Side-chain edits in a nanobody directed at the flagellar export chaperone FliS

The target was FliS, a flagellar export chaperone from an unclassified Desulfotomaculum. Its site was a helical face on which hydrophobic and aromatic side chains lay among charged and polar ones. All structures and binding changes described here were predicted by computation, and none was observed experimentally.

Target sequence: MVKEQITSYAQNKVTTAPPEKLVLMLYEEALNFIAQAKQALEAGNLAKTNYFLGCSQKILNELRASLNFEAGEIAFNLERIYEYLNFRLMQANVKKDAKVLTEVVELLTEIKGAWAKSACKLSS

Starting nanobody: QVQLQESGGGLVQAGGSLRLSCAVSGITISGLFLYWYRQAPGKQRELVAIIGRGDNTYYADSAKGRFTISRDNTKNTVYLQMDNLKPEDTAVYYCNAFNIFSNYWGQGTQVTVSS

Folding the sequences together gives this model.
């Protein structure tokens, strides 16, 4: 019960949304944190840079943990992509490299677009 | 009908160099994640290098400073330049290209580094 309540709490903030809507919200939040990290990096605020990139990585970990591998090869490909993005965020944070963040933003935006098309189909 | 064809492997002395190529046909590499892996006999396949869309690169610790991944989008080819080779680098090297929908592997090219 406690373990299930904790798991339910982690998901309950969005339990009234369809699963694909939840995924889109996580993508939007990750992109927002990366945007804030880029601003902090350009302003020389390394503490805020580290904080916002860490928040983005936590969201990518949640996306990875929520994958349904019974959905087929797409879930395995997504896992590898989330692992790559998490690695690139860590690399950008260690090296304070804004160019790596641009790659991450472009990839997340592209994948978010693919999810948005799927959500439109399912929202009927 | 997508094919990844690795080439450039072979036998080389320790300290030597090799350049691996992965020629891709049937799909454009500009939109793909591009990886090199290697697998020594009896070992798990391990990541060697990644090249991202903006030519951002990653190298495993075992490859840093010695290996360089690159690509030529006009030739639709991925490269791995391997310098200062060590016997521990002996493995079959695989090119991997994938996106959200598709995952492609080459058949591998043998690299053997003699002491």
């Amino acid at each position: 019960m406690v373990k299930e309540q904790i798991t339910s709490y982690a998901q309950n903030k969005v339990t009234t949304a369809p699963p694909e809507k939840l995924v889109l919200m996580l993508y939007e939040e990750a992109l927002n944190f990366i945007a804030q990290a880029k601003q902090a990096l350009e302003a020389g605020n390394l503490a805020k840079t580290n904080y916002f990139l860490g928040c983005s990585q936590k969201i990518l970990n949640e996306l990875r943990a929520s994958l349904n591998f019974e959905a087929g090869e797409i879930a395995f490909n997504l896992e590898r992509i989330y692992e790559y993005l998490n690695f690139r965020l860590m690399q950008a944070n260690v090296k304070k490299d804004a160019k790596v963040l641009t790659e991450v933003v472009e990839l997340l935006t592209e994948i978010k677009g693919a999810w948005a098309k799927s959500a439109c189909k399912l929202s009927s | 009908q997508v094919q990844l064809q690795e080439s450039g492997g072979g036998l080389v002395q320790a300290g030597g160099s090799l350049r691996l190529s992965c020629a891709v046909s049937g799909i454009t590499i500009s939109g793909l994640f591009l990886y090199w892996y290697r697998q020594a006999p009896g070992k798990q396949r391990e990541l060697v290098a990644i090249i991202g869309r903006g030519d951002n690169t990653y190298y495993a610790d075992s490859a840093k400073g010695r290996f360089t991944i690159s690509r030529d989008n006009t030739k639709n080819t991925v490269y791995l330049q391997m310098d200062n080779l060590k016997p521990e680098d002996t493995a079959v090297y695989y090119c991997n290209a994938f996106n959200i929908f598709s995952n492609y592997w080459g058949q591998g090219t043998q690299v053997t580094v003699s002491s």

Residues are numbered sequentially along each chain, without an antibody numbering scheme. At the outset, the binder's CDR1 met the target's I81, Y84 and L107, its CDR2 reached F87, R88, E103 and E110, and its CDR3 lay along N77 and R80. Each mutant was made from the running best, initially the starting nanobody, and compared with it.

1. With T57A, I100A and F101W in the binder, the complex was predicted to be less stable. Binder T57 and I100 had made backbone hydrogen bonds to target R88 and N77, respectively, while F101 only grazed I74 and N77. Alanine retains those backbone groups but may have forfeited I100's packing against target L78. The mutant could not be placed reliably, and the three effects could not be separated.

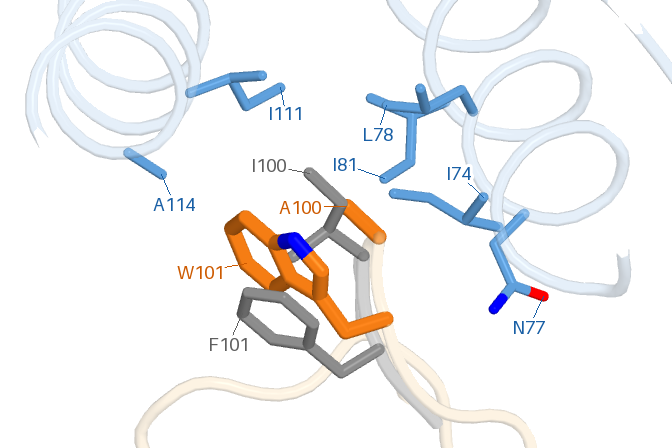
I100A and F101W near target I74, N77 and L78, with old side chains in gray, new ones in orange and target residues in blue. These views use one predicted model apiece and draw its polar contacts as dashes; the description keeps to bonds found in a majority of the models.

2. When G31N, R53N and N103D were tried, modelled binding dropped sharply and the pose became uncertain. Binder G31 had no lasting contact, but R53 had formed a salt bridge with target E110 and lain against L107, and N103 had hydrogen-bonded to R80. Asparagine lacks arginine's charge and reach, which may have contributed.

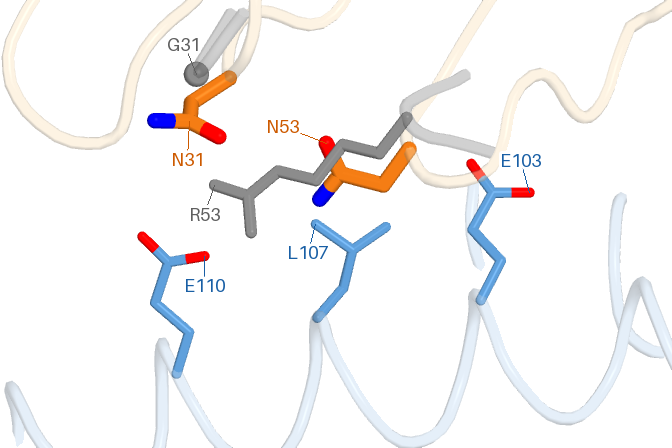
R53N and G31N, overlaid on the earlier pose, with target E103, L107 and E110.

3. The predicted change in binding for F33D was a decrease. The binder's CDR1 phenylalanine had rested on target I81, Y84 and L107. No dependable pose emerged for the aspartate, whose short, charged side chain probably suited this hydrophobic patch poorly.

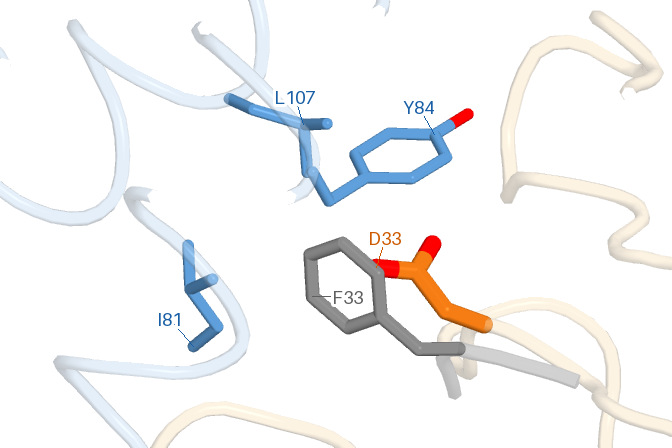
F33D, overlaid on the earlier pose, with target I81, Y84 and L107.

4. Once the binder acquired F33R, the complex was expected to be much less stable. Its geometry was unresolved, and arginine's length evidently did not replace the ring against target I81, Y84 and L107. The failure of both charges suggested that the patch required a nonpolar partner.

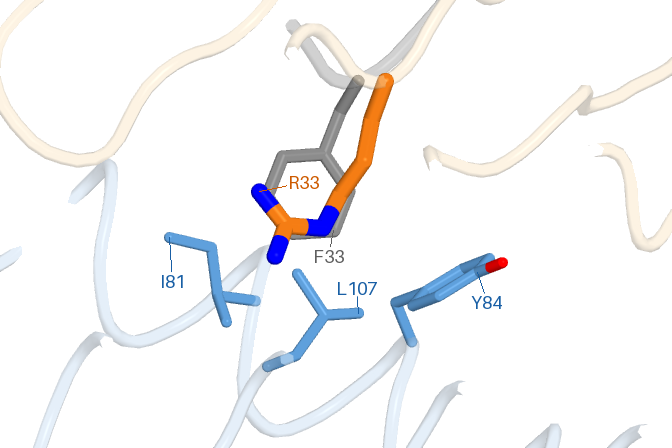
F33R, overlaid on the earlier pose, with target I81, Y84 and L107.

5. F101S was tried, and binding fell according to the model, leaving no trustworthy pose. Binder F101 had only brushed target I74 and N77, so its contacts did not explain the loss. The ring may have helped to shape CDR3.

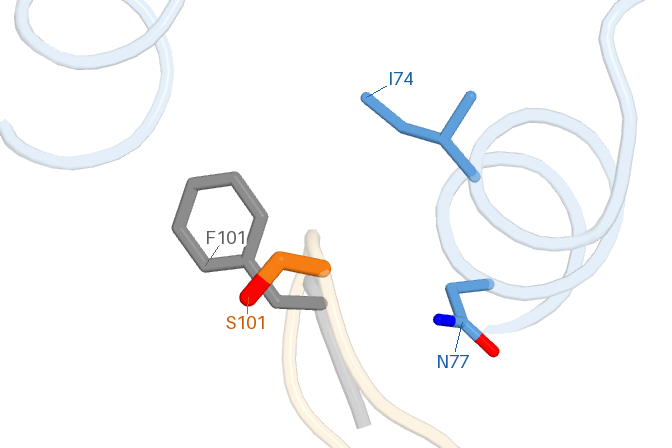
F101S beside target I74 and N77.

6. For F33I, G52Y and S102D, the computed change in binding was a decrease, with no secure placement. Isoleucine kept binder position 33 hydrophobic but removed its ring. Binder G52 had lain at the margin of target Y84 and E103, and S102 at that of N77. Tyrosine may have crowded the space left by glycine, although no edit was isolated.

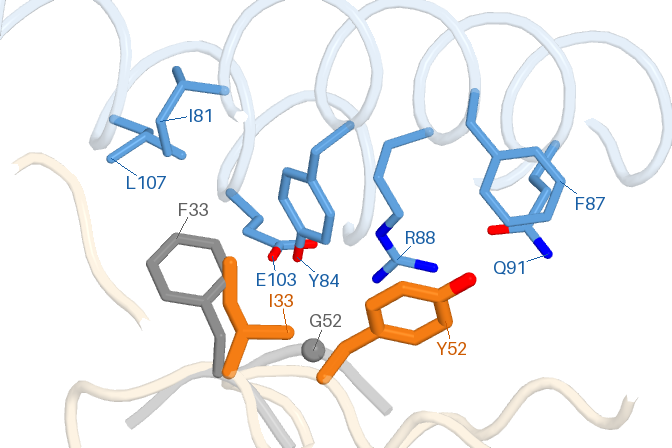
G52Y and F33I among target I81, Y84, R88, E103 and L107.

7. Given N103H, the binder was predicted to form a far less stable complex. The CDR3 asparagine had hydrogen-bonded to target R80, whereas the histidine could not be located with confidence. Its bulkier, more rigid ring may have fitted poorly at this polar end of the site.

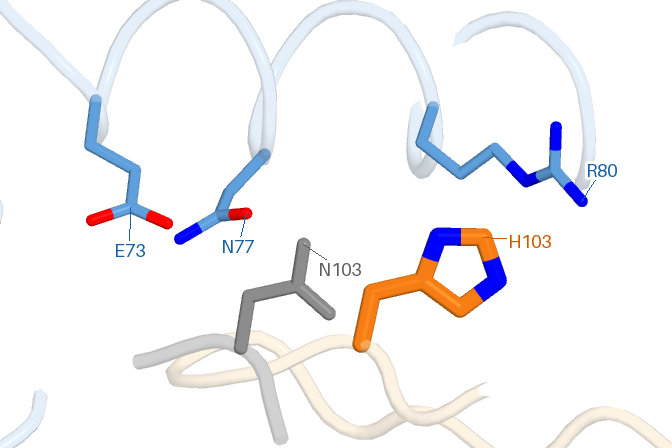
N103H near target E73, N77 and R80.

8. On trying F101I, modelled binding declined and the pose was ill defined. The slight contacts of binder F101 with target I74 and N77 again offered no explanation. Since isoleucine and serine both fell short, the ring's shape seemed to matter beyond its hydrophobicity.

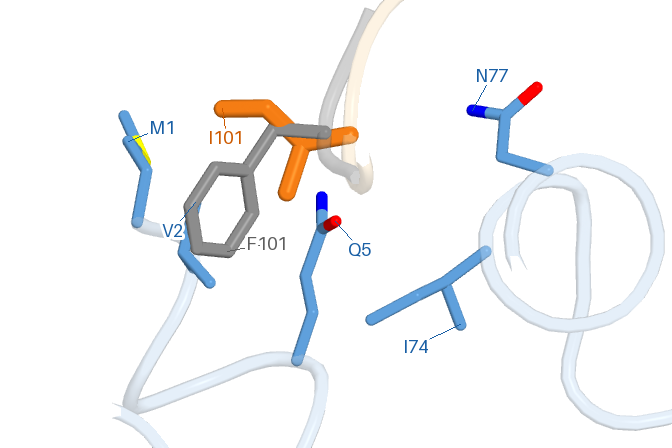
F101I with target I74 and N77, and nearby M1, V2 and Q5.

9. The prediction for F33Y, R53L and F101Y was weaker binding. Both binder rings gained a hydroxyl, one at the hydrophobic patch around target I81 and the other near I74, while leucine could not keep the salt bridge to E110. Without a reliable pose, any of these remained a possible cause.

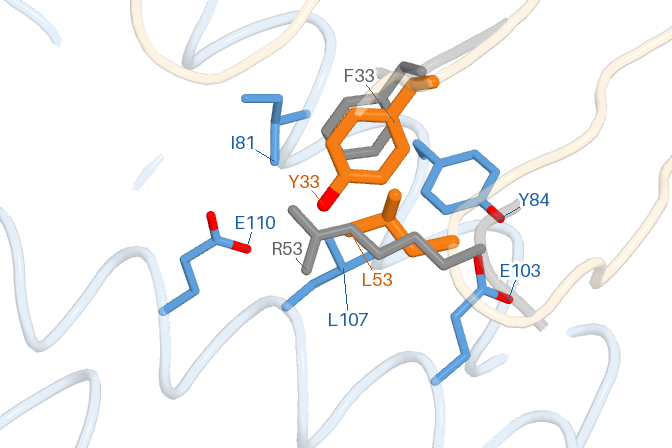
F33Y and R53L, overlaid on the earlier pose, with target I81, Y84, L107 and E110.

10. With S102Y, the complex was computed to be less stable, and its arrangement was doubtful. Binder S102 had scarcely met target N77, so the contacts gave little explanation. A large ring may have been hard to accommodate in this part of CDR3.

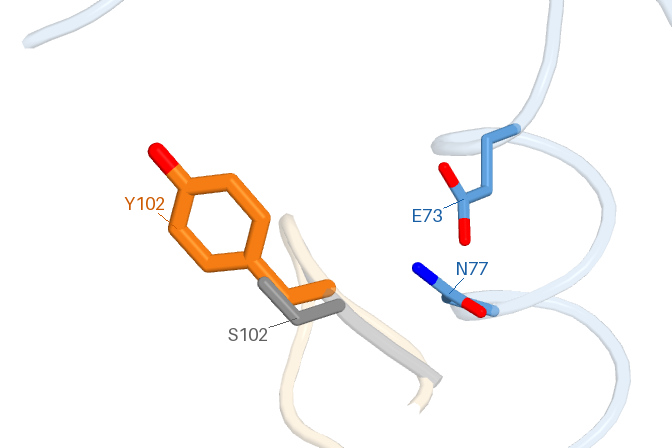
S102Y near target E73 and N77.

11. G54N, Y58R and N103S were tried together, and modelled binding rose greatly. Binder G54 had made no stable contact, whereas N54 just reached target E103, and R58 lay against F87 as the tyrosine had. Binder S103 exchanged the hydrogen bond to target R80 for packing and a backbone hydrogen bond with E73. Elsewhere, binder F98 gained contact with target N77, and F101 with A114. The binder lost backbone hydrogen bonds from R53 to target E103 and from N56 to R88, as well as N56's contact with V100. A small serine may have let CDR3 settle more closely, but the gain could not be assigned to one edit. All three were carried forward in the new running best.

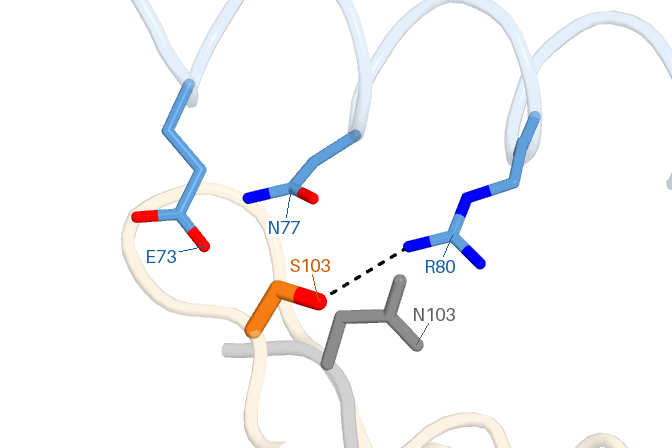
N103S with target E73, N77 and R80.

12. The predicted effect of F33W, F98V and S102T was a large decrease in binding, with no settled pose. Binder F98 had spanned target N77, R80 and I81, a surface that valine was probably too small to cover. Tryptophan may also have overfilled the patch beneath F33, while the replaced S102 had only skirted target E73 and N77.

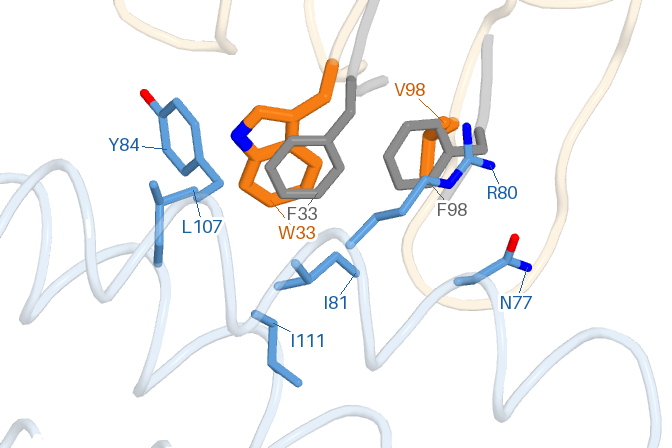
F33W and F98V, overlaid on the earlier pose, with target N77, R80, I81, Y84 and L107.

13. Once the binder acquired Y35M, N56Y and R58W, the complex was expected to be far less stable. The original residues had lain against target R80, R88 and F87, respectively. Losing the ring beside R80, or adding two large rings to CDR2, could have disturbed the fit, but the pose was too uncertain to tell.

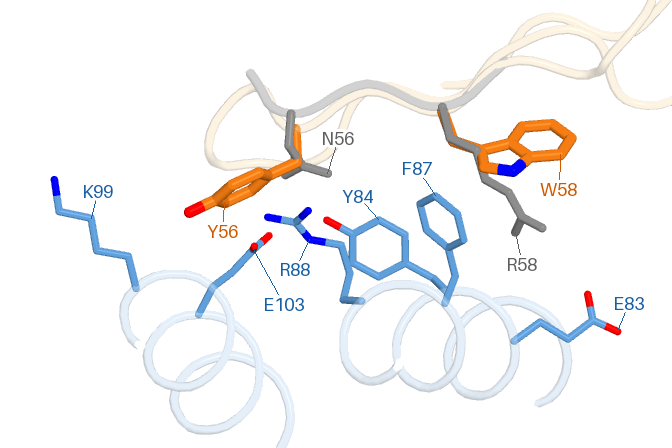
N56Y and R58W, overlaid on the earlier pose, with target Y84, F87 and R88.

14. G52A was tried, and binding increased according to the model. Binder G52 had hardly reached target Y84, whereas the alanine sat against it, and nearby binder N54 gained a hydrogen bond to target E103. The methyl group probably filled a small gap and may have steadied CDR2. The edit was retained in the running best.

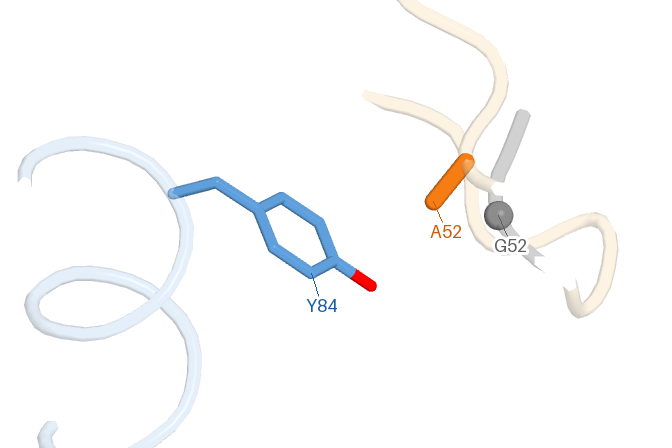
G52A beside target Y84.

15. For Y35L, I100T and S103L, the computed change in binding was a steep decrease, and no pose could be trusted. Binder Y35 had lain against target R80 and S103 against E73, while I100 now contacted I111 and still bonded to N77 through its backbone. Leucines beside charged residues and a polar threonine beside I111 were all plausible mismatches.

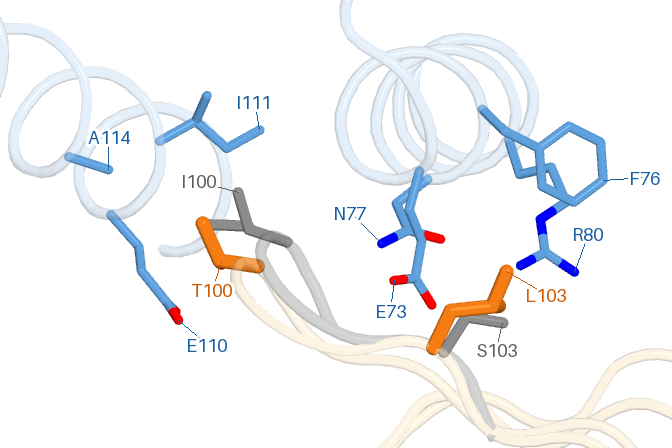
I100T and S103L, overlaid on the earlier pose, with target E73, N77, R80 and I111.

16. With F33L, R53K and S103H, the complex was predicted to be much less stable and its geometry was unclear. Lysine preserved the charge facing target E110, though not arginine's hydrogen-bonding geometry. Leucine removed the ring over I81, Y84 and L107, and histidine added bulk beside E73. Histidine had already fared poorly alone at binder position 103, but its share here was unknown.

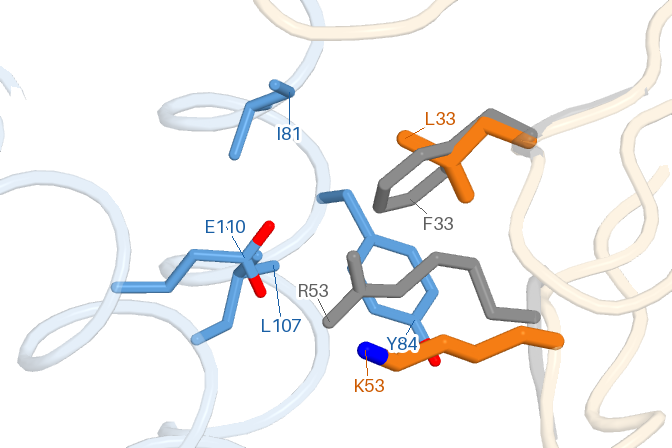
F33L and R53K, overlaid on the earlier pose, with target I81, Y84, L107 and E110.

17. When R53Q, F98I and S103D were tried, modelled binding fell steeply, without a credible pose. Glutamine removed the charge paired with target E110, isoleucine removed the ring across N77, R80 and I81, and aspartate introduced a negative charge where serine had met E73. Lost attraction, poorer packing and repulsion could each have contributed.

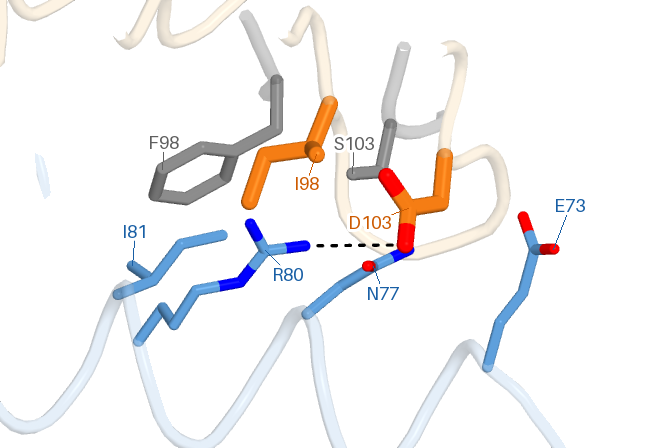
S103D and F98I with target E73, N77, R80 and I81.

18. The predicted change in binding for R58L was a large decrease. Binder R58 had rested against target F87, and leucine kept that contact while adding Y84. Binder N56 also gained a hydrogen bond to target E103, and I100 a contact with L78. These additions did not explain the loss, although arginine's charge or reach may have mattered.

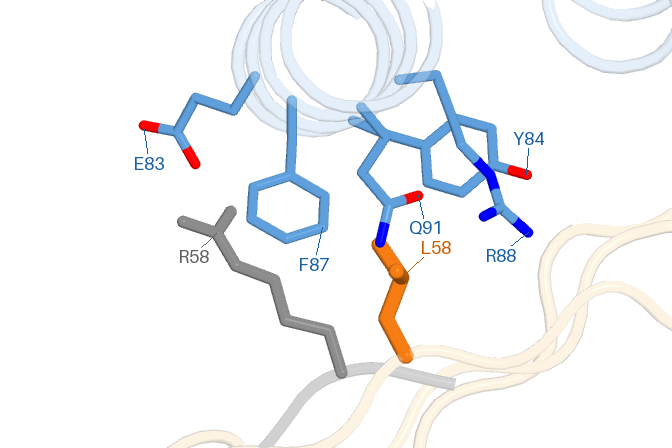
R58L among target E83, Y84, F87 and R88.

The best design overall was mutant 14, which carried G52A, G54N, Y58R and N103S. It had a confidently modelled interface and was predicted to bind far better than the starting nanobody.

Final nanobody: QVQLQESGGGLVQAGGSLRLSCAVSGITISGLFLYWYRQAPGKQRELVAIIARNDNTRYADSAKGRFTISRDNTKNTVYLQMDNLKPEDTAVYYCNAFNIFSSYWGQGTQVTVSS

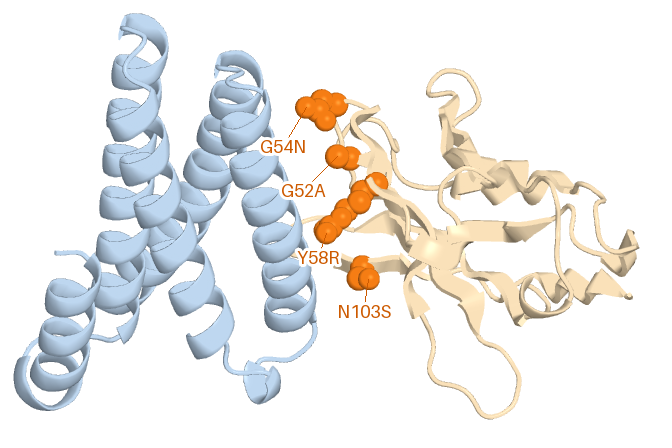
The final complex, with the target in pale blue, the binder in pale orange and side chains that differ from the start as orange spheres.

The predictions favored a binder that covered the target's hydrophobic center with rings and met its charged borders with polar groups. Binder F33 covered target I81, Y84 and L107, F98 spanned N77, R80 and I81, and the small A52 fitted against Y84. Target R80 was also held by the ring of binder Y35 and by hydrogen bonds from Y37 and N96. In CDR2, the favored design set R53 against target E110, asparagines at 54 and 56 against E103 and R88, and R58 against F87. In CDR3, the backbones of N99 and I100 bonded to target N77, hydrophobic I100 and F101 met I111 and A114, and the small S103 met E73.

Single edits argued against charge at binder position 33, leucine at 58, serine or isoleucine at 101, tyrosine at 102 and histidine at 103. The case for keeping Y35, R53, F98 and I100 was less certain, since they were changed only in combination. Added contacts alone did not ensure stronger predicted binding.